Side-chain replacements in a minibinder for a Pseudomonas ribonuclease domain

The target was a colicin E3-like ribonuclease domain-containing protein from Pseudomonas.

Target sequence, possibly one domain of the protein: MALLGRTPGGVLAGAKGVLPGNQTVAEFEKSLSRMPPGERVAQIKEAANNFSAAYGFTKDGKLSKLNGRDVYKGQDGNLYALDTQHGRFEVVSSKNGKHIGEVDFNLQKTKPSDKSGGHDLRLK

Starting minibinder sequence: SLARMLAKVAKTRKVALGLSPENQQRMFDYLESMRDAHRENGIDDENSRVLDMRVEMMRKILAANQ

A model of the two together, with the target as the first chain:
Amino acid sequence: MALLGRTPGGVLAGAKGVLPGNQTVAEFEKSLSRMPPGERVAQIKEAANNFSAAYGFTKDGKLSKLNGRDVYKGQDGNLYALDTQHGRFEVVSSKNGKHIGEVDFNLQKTKPSDKSGGHDLRLK
Amino acid sequence: SLARMLAKVAKTRKVALGLSPENQQRMFDYLESMRDAHRENGIDDENSRVLDMRVEMMRKILAANQ
Repeated sequence: MALLGRTPGGVLAGAKGVLPGNQTVAEFEKSLSRMPPGERVAQIKEAANNFSAAYGFTKDGKLSKLNGRDVYKGQDGNLYALDTQHGRFEVVSSKNGKHIGEVDFNLQKTKPSDKSGGHDLRLK
Repeated sequence: SLARMLAKVAKTRKVALGLSPENQQRMFDYLESMRDAHRENGIDDENSRVLDMRVEMMRKILAANQ
């Protein structure tokens, strides 16, 4: 038998990338749509942990509790609220809590600011 | 205040130097995009000034890769 026993993509992905199995953002997001909600949330949170370790984002516990969702402080000084449905971050100004855009787990801007207030964060 | 801003840039530089060249390019593009977003939204505070410094720091890292 010439089968190699296993090639855990998670180990190699941790060394080279942020997403499991070296998948692209498009592949990751497509895979999320097929998952039950509990698995989807878990996968997104794990990817966000790997992302934050790679790019130096730090979870802000006070703002996370205040807003009822995971909020990170990024290396640009902005706040990043985790979207556990789509696997993206809503980007918010730390000065006034207003939404200024959305990025994916590859730091690509995916949407401009939403001026409706629906994505704003409470700062106090 | 200048010393505090430089310390923030130094912390970002440490993160950036741990990234592959491909991810350094992504980080530069993201920081530049966020600087542009600050300008579009009328945000001009200390965070915006530090962000400008981070963009220039990343530009130097990328230039050194050439």

All structures and binding outcomes described here were predicted by computer, not measured.

Round 1 made the replacement V15I in the starting design and was predicted to diminish binding. Val15, in the binder's first helix, had rested against the target's Tyr55 and Gly56. With isoleucine, the complex could not be modelled reliably. Isoleucine is only one carbon larger, so the fit may have been too close to admit it. The starting design remained the current lead.

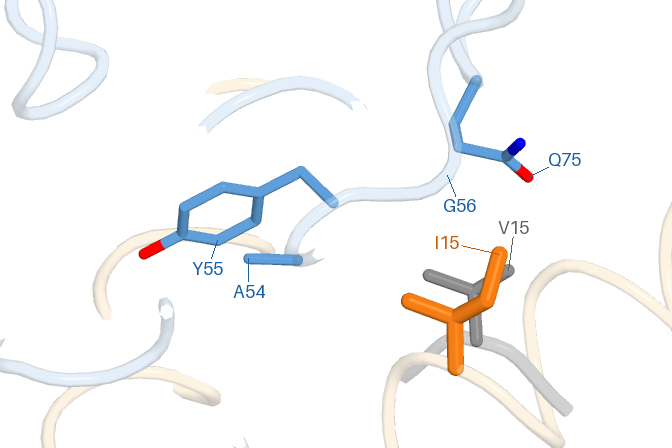
V15I near the target's Ala54, Tyr55, Gly56 and Gln75, with the old side chain gray, the new one orange and target residues blue. Throughout, dashed lines are the polar contacts of just the one model drawn; only those that persist from model to model count as bonds in the text.

Round 2 tried L31W, for a large predicted loss. Leu31, in the binder's second helix, had lain against the target's Asp76, and the variant found no dependable placement. Tryptophan's broad, rigid rings probably needed more room than this site offered.

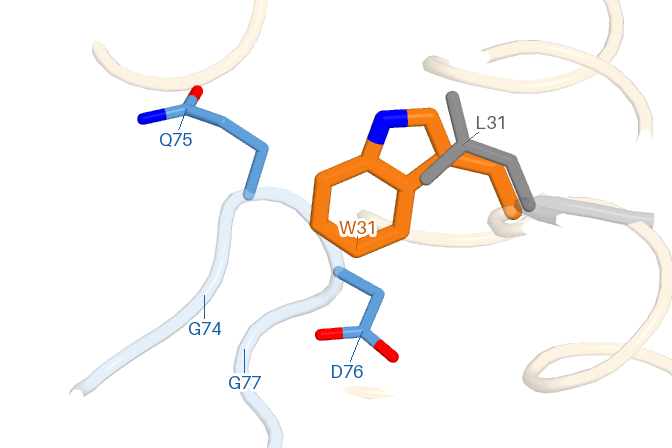
L31W laid onto the earlier design's pose, with the target's Gly74, Gln75, Asp76 and Gly77.

In round 3, T12V was expected to give a much weaker binder. Thr12, in the binder's first helix, had both touched the target's Gln75 and hydrogen-bonded to it. Valine has nearly the same shape but no hydroxyl, and its binding position was uncertain. This suggests that the polar link mattered in the starting design.

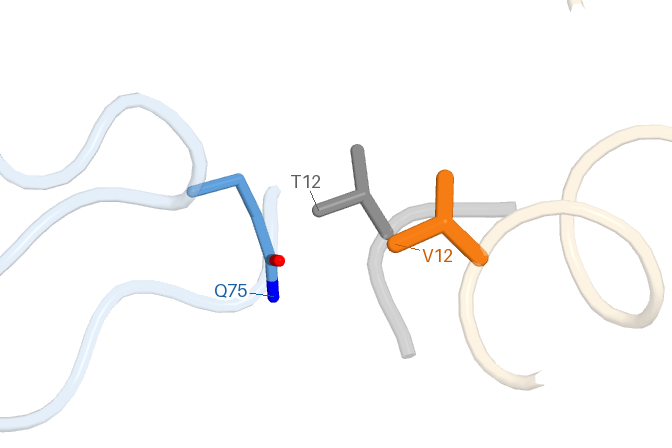
T12V beside the target's Gln75.

M27L, in round 4, brought a predicted loss. Met27, in the binder's second helix, had contacted the target's Gln75, whereas leucine leaned on the target's Tyr55. The binder's Asn23 lost its hydrogen bond to that tyrosine, and its Tyr30 left the target's Phe57. Branched leucine may have disturbed neighbours that flexible methionine could fit between.

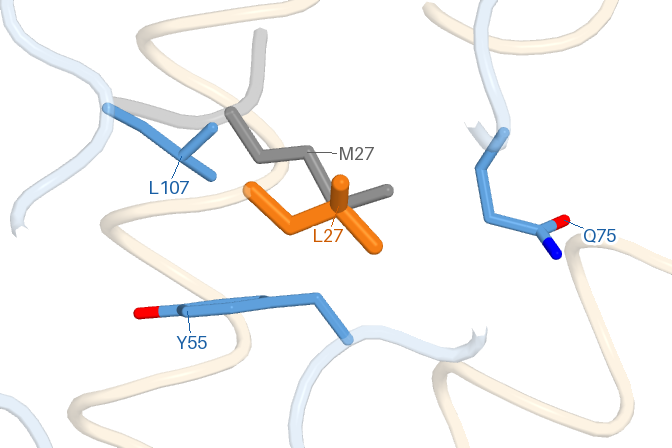
M27L among the target's Tyr55, Gln75 and Leu107.

Round 5 introduced R26I, which was predicted to diminish binding. Arg26, in the binder's second helix, had lain along the target's Asn106 and hydrogen-bonded to it. Isoleucine touched the target's Asn106 and Leu107 but could not form that bond. The binder shifted, and its His38, Asp45 and Asn47 lost their respective links to the target's Asn78, Lys95 and Ser94. Nonpolar contact apparently could not substitute for arginine's long reach and polar tip.

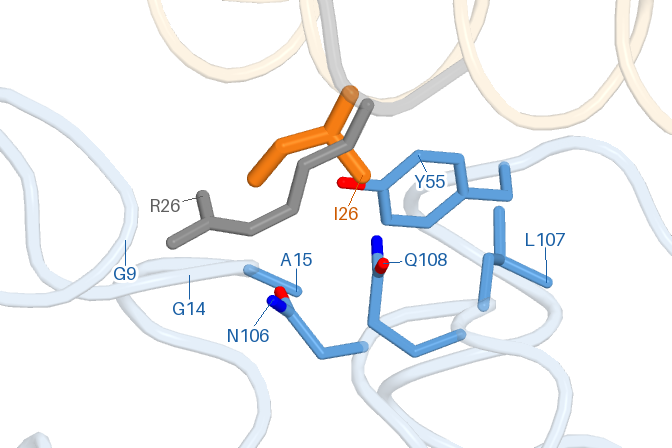
R26I with nearby target residues, including Tyr55, Asn106 and Leu107.

The replacement in round 6, T12A, produced a large predicted loss. Alanine removed the hydroxyl with which the binder's Thr12 had bonded to the target's Gln75, and no trustworthy arrangement emerged. As with valine, the starting design seemed to depend on that link.

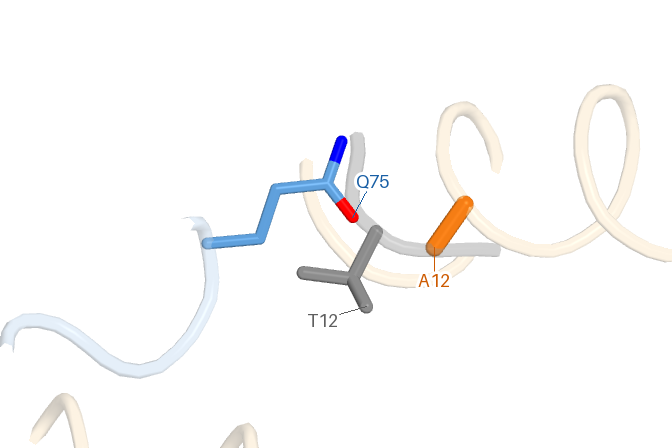
T12A next to the target's Gln75.

Round 7 tested I43E, which was predicted to boost binding, and the variant became the current lead. Ile43, in the loop after the binder's second helix, had only grazed the target's Ser93 and Ile100, and glutamate made no lasting contact itself. The binder shifted, however, so that its Asp45 formed a salt bridge with the target's Lys95 and its Leu19 reached the target's Ala54. Meanwhile the binder's Tyr30 stopped packing against the target's Phe57 and Asp76, and its His38 lost a hydrogen bond to the target's Asn78. Extra negative charge may have drawn the loop toward the lysine, though any such benefit was indirect.

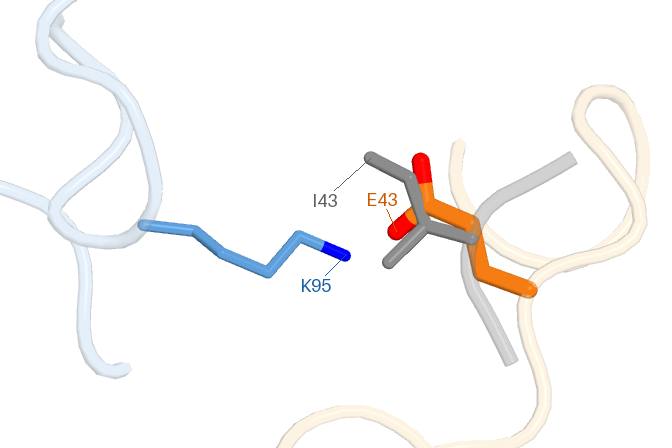
I43E and the target's Lys95, with the old binder laid onto the new pose.

With L31F in round 8, the design was expected to be a much weaker binder. Where the binder's Leu31 had touched the target's Asp76, phenylalanine touched Gln75 as well. But the binder moved, its Thr12 losing the hydrogen bond to the target's Gln75 and its Val15 leaving the target's Tyr55 and Gly56. Together with tryptophan, this suggests that an aromatic ring here pries the neighbouring helix off the target.

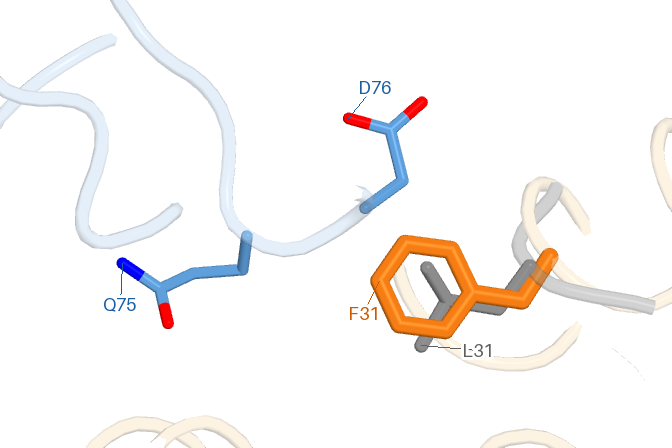
L31F against the target's Gln75 and Asp76.

Round 9 made the replacement Y30F and left predicted binding about the same, so the current lead was kept. Tyr30, in the binder's second helix, had hydrogen-bonded to the target's Asp76 and Tyr80 while touching its Tyr80, Val103 and Leu107. Phenylalanine gave up those bonds but sat against the target's Asp76, Tyr80 and Leu107. The ring therefore seemed more important than the hydroxyl.

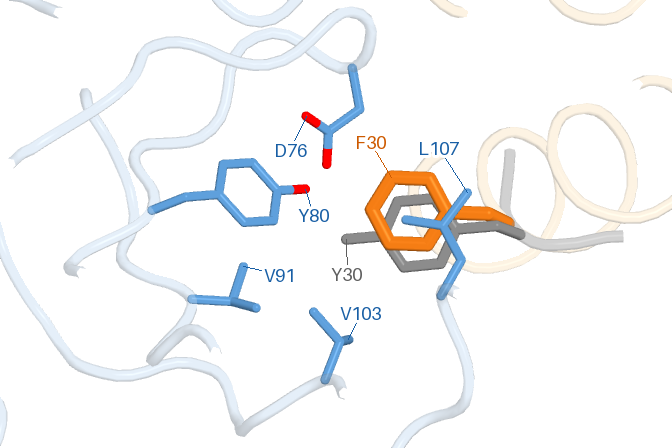
Y30F among the target's Asp76, Tyr80, Val91, Val103 and Leu107.

In round 10, H38R yielded a large predicted gain and joined I43E in the current lead. His38, in the binder's second helix, had lacked a stable contact since round 7. Arginine hydrogen-bonded to the target's Asn78 and to the backbone of its Asp76, and the binder's Leu31 gained contact with the target's Gln75. Longer than histidine and rich in hydrogen-bond donors, arginine probably bridged a gap and secured this stretch of the target.

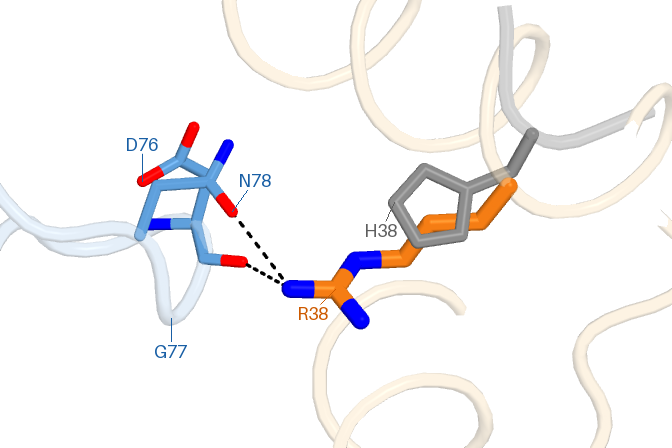
H38R beside the target's Asp76, Gly77 and Asn78.

L19Y followed in round 11 and was predicted to diminish binding sharply. Leu19, in the loop after the binder's first helix, had nestled against the target's Ala54 and Tyr55. The binder now adopted a different orientation, with tyrosine against the target's Val18. The larger ring presumably did not fit the original site.

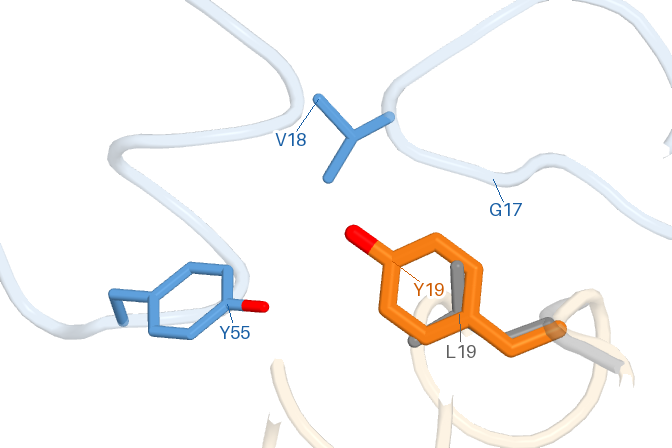
L19Y with the target's Gly17, Val18 and Tyr55, the old binder laid onto the new pose.

Round 12 tried E22A, with essentially no change in predicted binding, and it was not carried forward. Neither glutamate nor alanine at this position in the binder's second helix held a consistent contact with the target, so there was probably little to gain or lose.

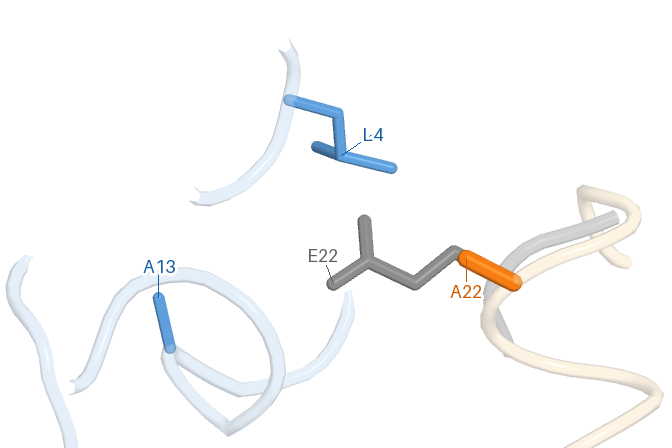
E22A near the target's Leu4 and Ala13.

R26S, in round 13, was expected to make a far weaker binder. The binder's Arg26 had touched and hydrogen-bonded to the target's Asn106, and with serine the complex had no reliable geometry. Serine can form hydrogen bonds, but it was probably too short to make this one.

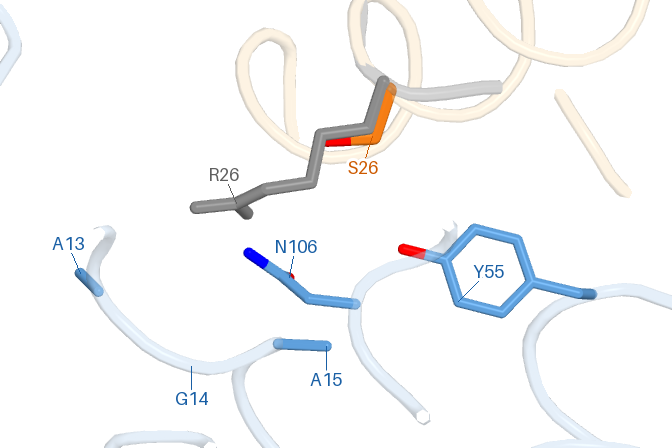
R26S laid onto the earlier design's pose, near target residues including Tyr55 and Asn106.

Round 14 introduced L19F, for a large predicted loss. The binder again sat differently, and phenylalanine only brushed the target's Tyr55, where leucine had fitted against both Ala54 and Tyr55. Since phenylalanine lacks tyrosine's hydroxyl, the likely problem in both variants was the ring itself.

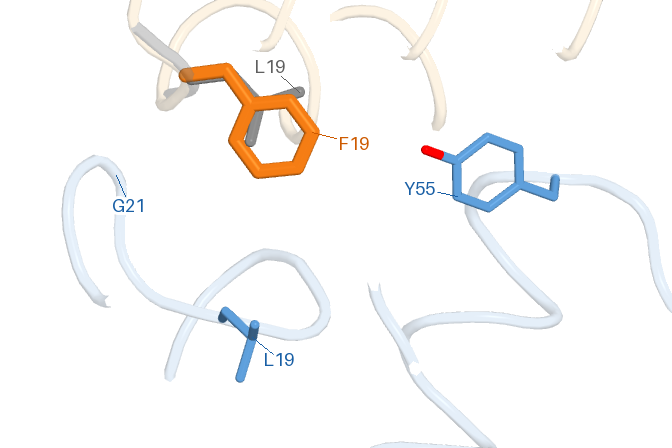
L19F with the target's Leu19, Gly21 and Tyr55, the old binder laid onto the new pose.

In round 15, R26Y was predicted to diminish binding greatly. Tyrosine kept contact with the target's Asn106 but not arginine's hydrogen bond to it, and the binder's Arg38 lost its bond to the target's Asn78. Bulk and a polar group were apparently insufficient without arginine's flexibility or charge.

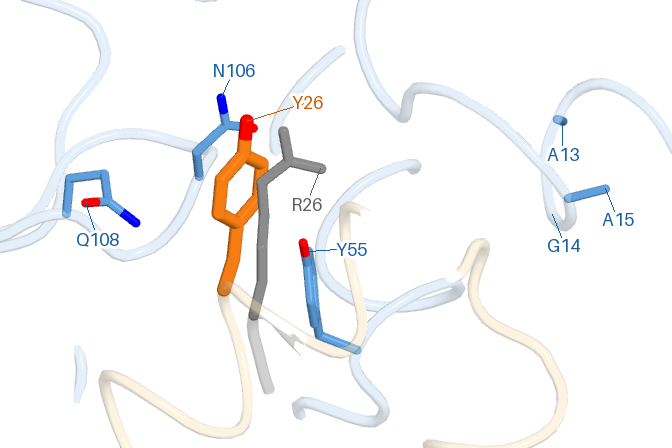
R26Y among target residues including Tyr55, Asn106 and Gln108.

N47F gave a predicted loss in round 16. Asn47, in the binder's third helix, had made only glancing contact with the target's Ser94, while phenylalanine pressed against the target's Asp76 and Gly77. The binder's Val15 gained contact with the target's Gln75, but its Leu31 lost contact there. The binder's Met34 also left the target's Asp76, and its Arg38 lost the bond to that residue's backbone. The ring seems to have displaced better contacts than it supplied.

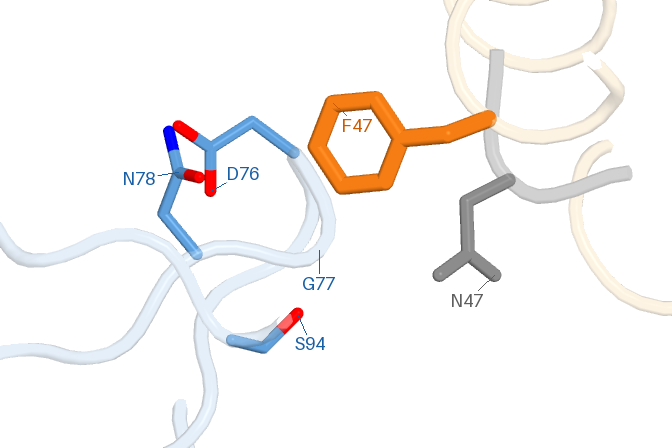
N47F near the target's Asp76, Gly77, Asn78 and Ser94.

Round 17 returned to T12A, now in the design carrying I43E and H38R. Predicted binding was about unchanged, and the current lead kept threonine. Alanine lost the hydrogen bond to the target's Gln75 and scarcely touched it, but Arg54, in the binder's third helix, gained a bond to that glutamine. This compensation, perhaps helped by the hold of the binder's Arg38, may explain the contrast with round 6. The effect of a replacement can depend on the rest of the design.

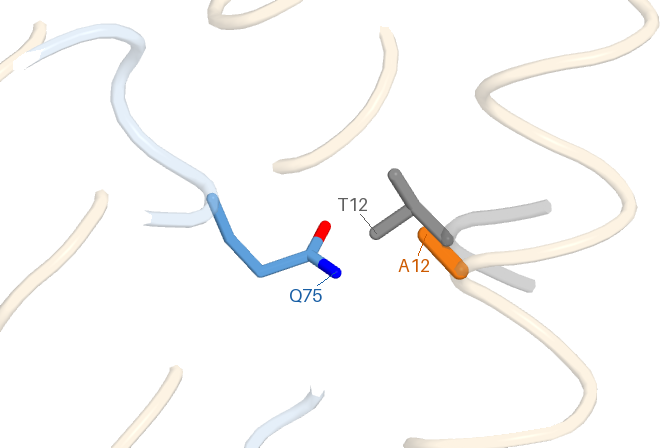
T12A shown with the target's Gln75.

The replacement R26A in round 18 led to a large predicted loss. Alanine lost arginine's hydrogen bond to the target's Asn106 and only skimmed the target's Tyr55, Asn106 and Leu107. New contacts from the binder's Glu22 to the target's Ala13, and from its Tyr30 to the target's Asp76, did not compensate. Every substitute here had lacked the bond to Asn106, which points to its importance.

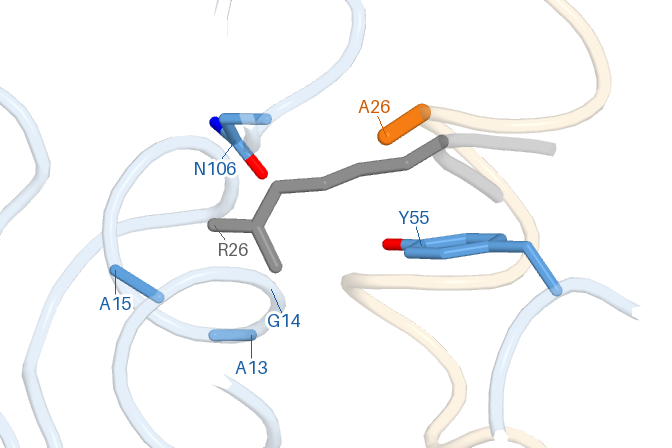
R26A with surrounding target residues, including Tyr55 and Asn106.

Round 19 tested L51W, which was expected to give a much weaker binder. Leu51, in the binder's third helix, had rested on the target's Asp76, and the tryptophan variant could not be placed with any certainty. As at binder position 31, a large ring probably crowded this part of the target.

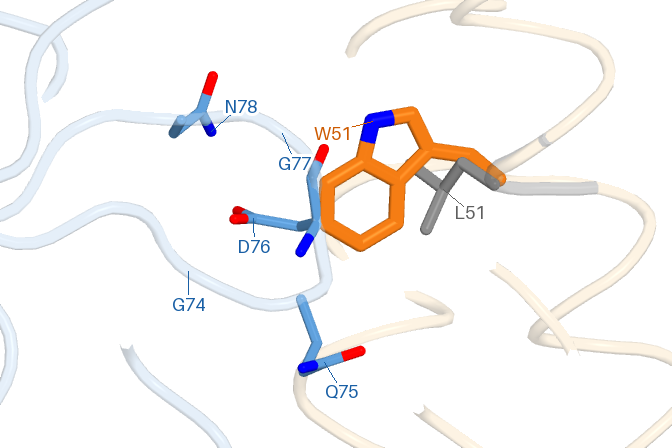
L51W laid onto the earlier design's pose, with the target's Gly74 through Asn78.

The best design overall carried I43E and H38R. It was expected to be a much stronger binder than the starting design, and its interface was modelled with confidence.

Final sequence: SLARMLAKVAKTRKVALGLSPENQQRMFDYLESMRDARRENGEDDENSRVLDMRVEMMRKILAANQ

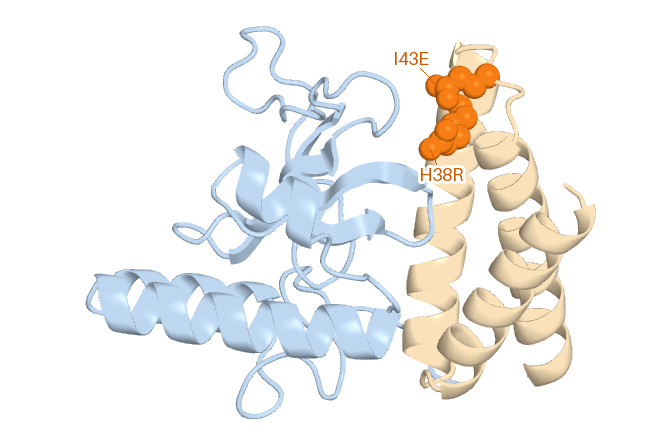
The whole final complex, with the target pale blue, the binder pale orange and side chains that differ from the start as orange spheres.

The predictions favor a binder that surrounds the target's Gln75 and Asp76 with moderately sized nonpolar side chains, here Met27, Leu31, Met34 and Leu51, and adds hydrogen bonds from Thr12 and Arg54 to Gln75. The binder's Thr12 became dispensable in the improved design. At the target's Tyr55, they favor the binder's compact Val15 and Leu19, alongside a hydrogen bond from its Asn23.

Long hydrogen-bond donors are favored at binder position 26, facing the target's Asn106, and at position 38, facing the target's Asn78 and Asp76 backbone; arginine was best at both. Binder position 30 suits an aromatic ring against the target's Tyr80 and Leu107, with or without a hydroxyl, and glutamate is preferred to isoleucine at position 43 in the binder's loop near the target's Lys95. The predictions argue against aromatic rings at binder positions 19, 31, 47 and 51, isoleucine at 15, leucine at 27 and giving up the arginine at 26.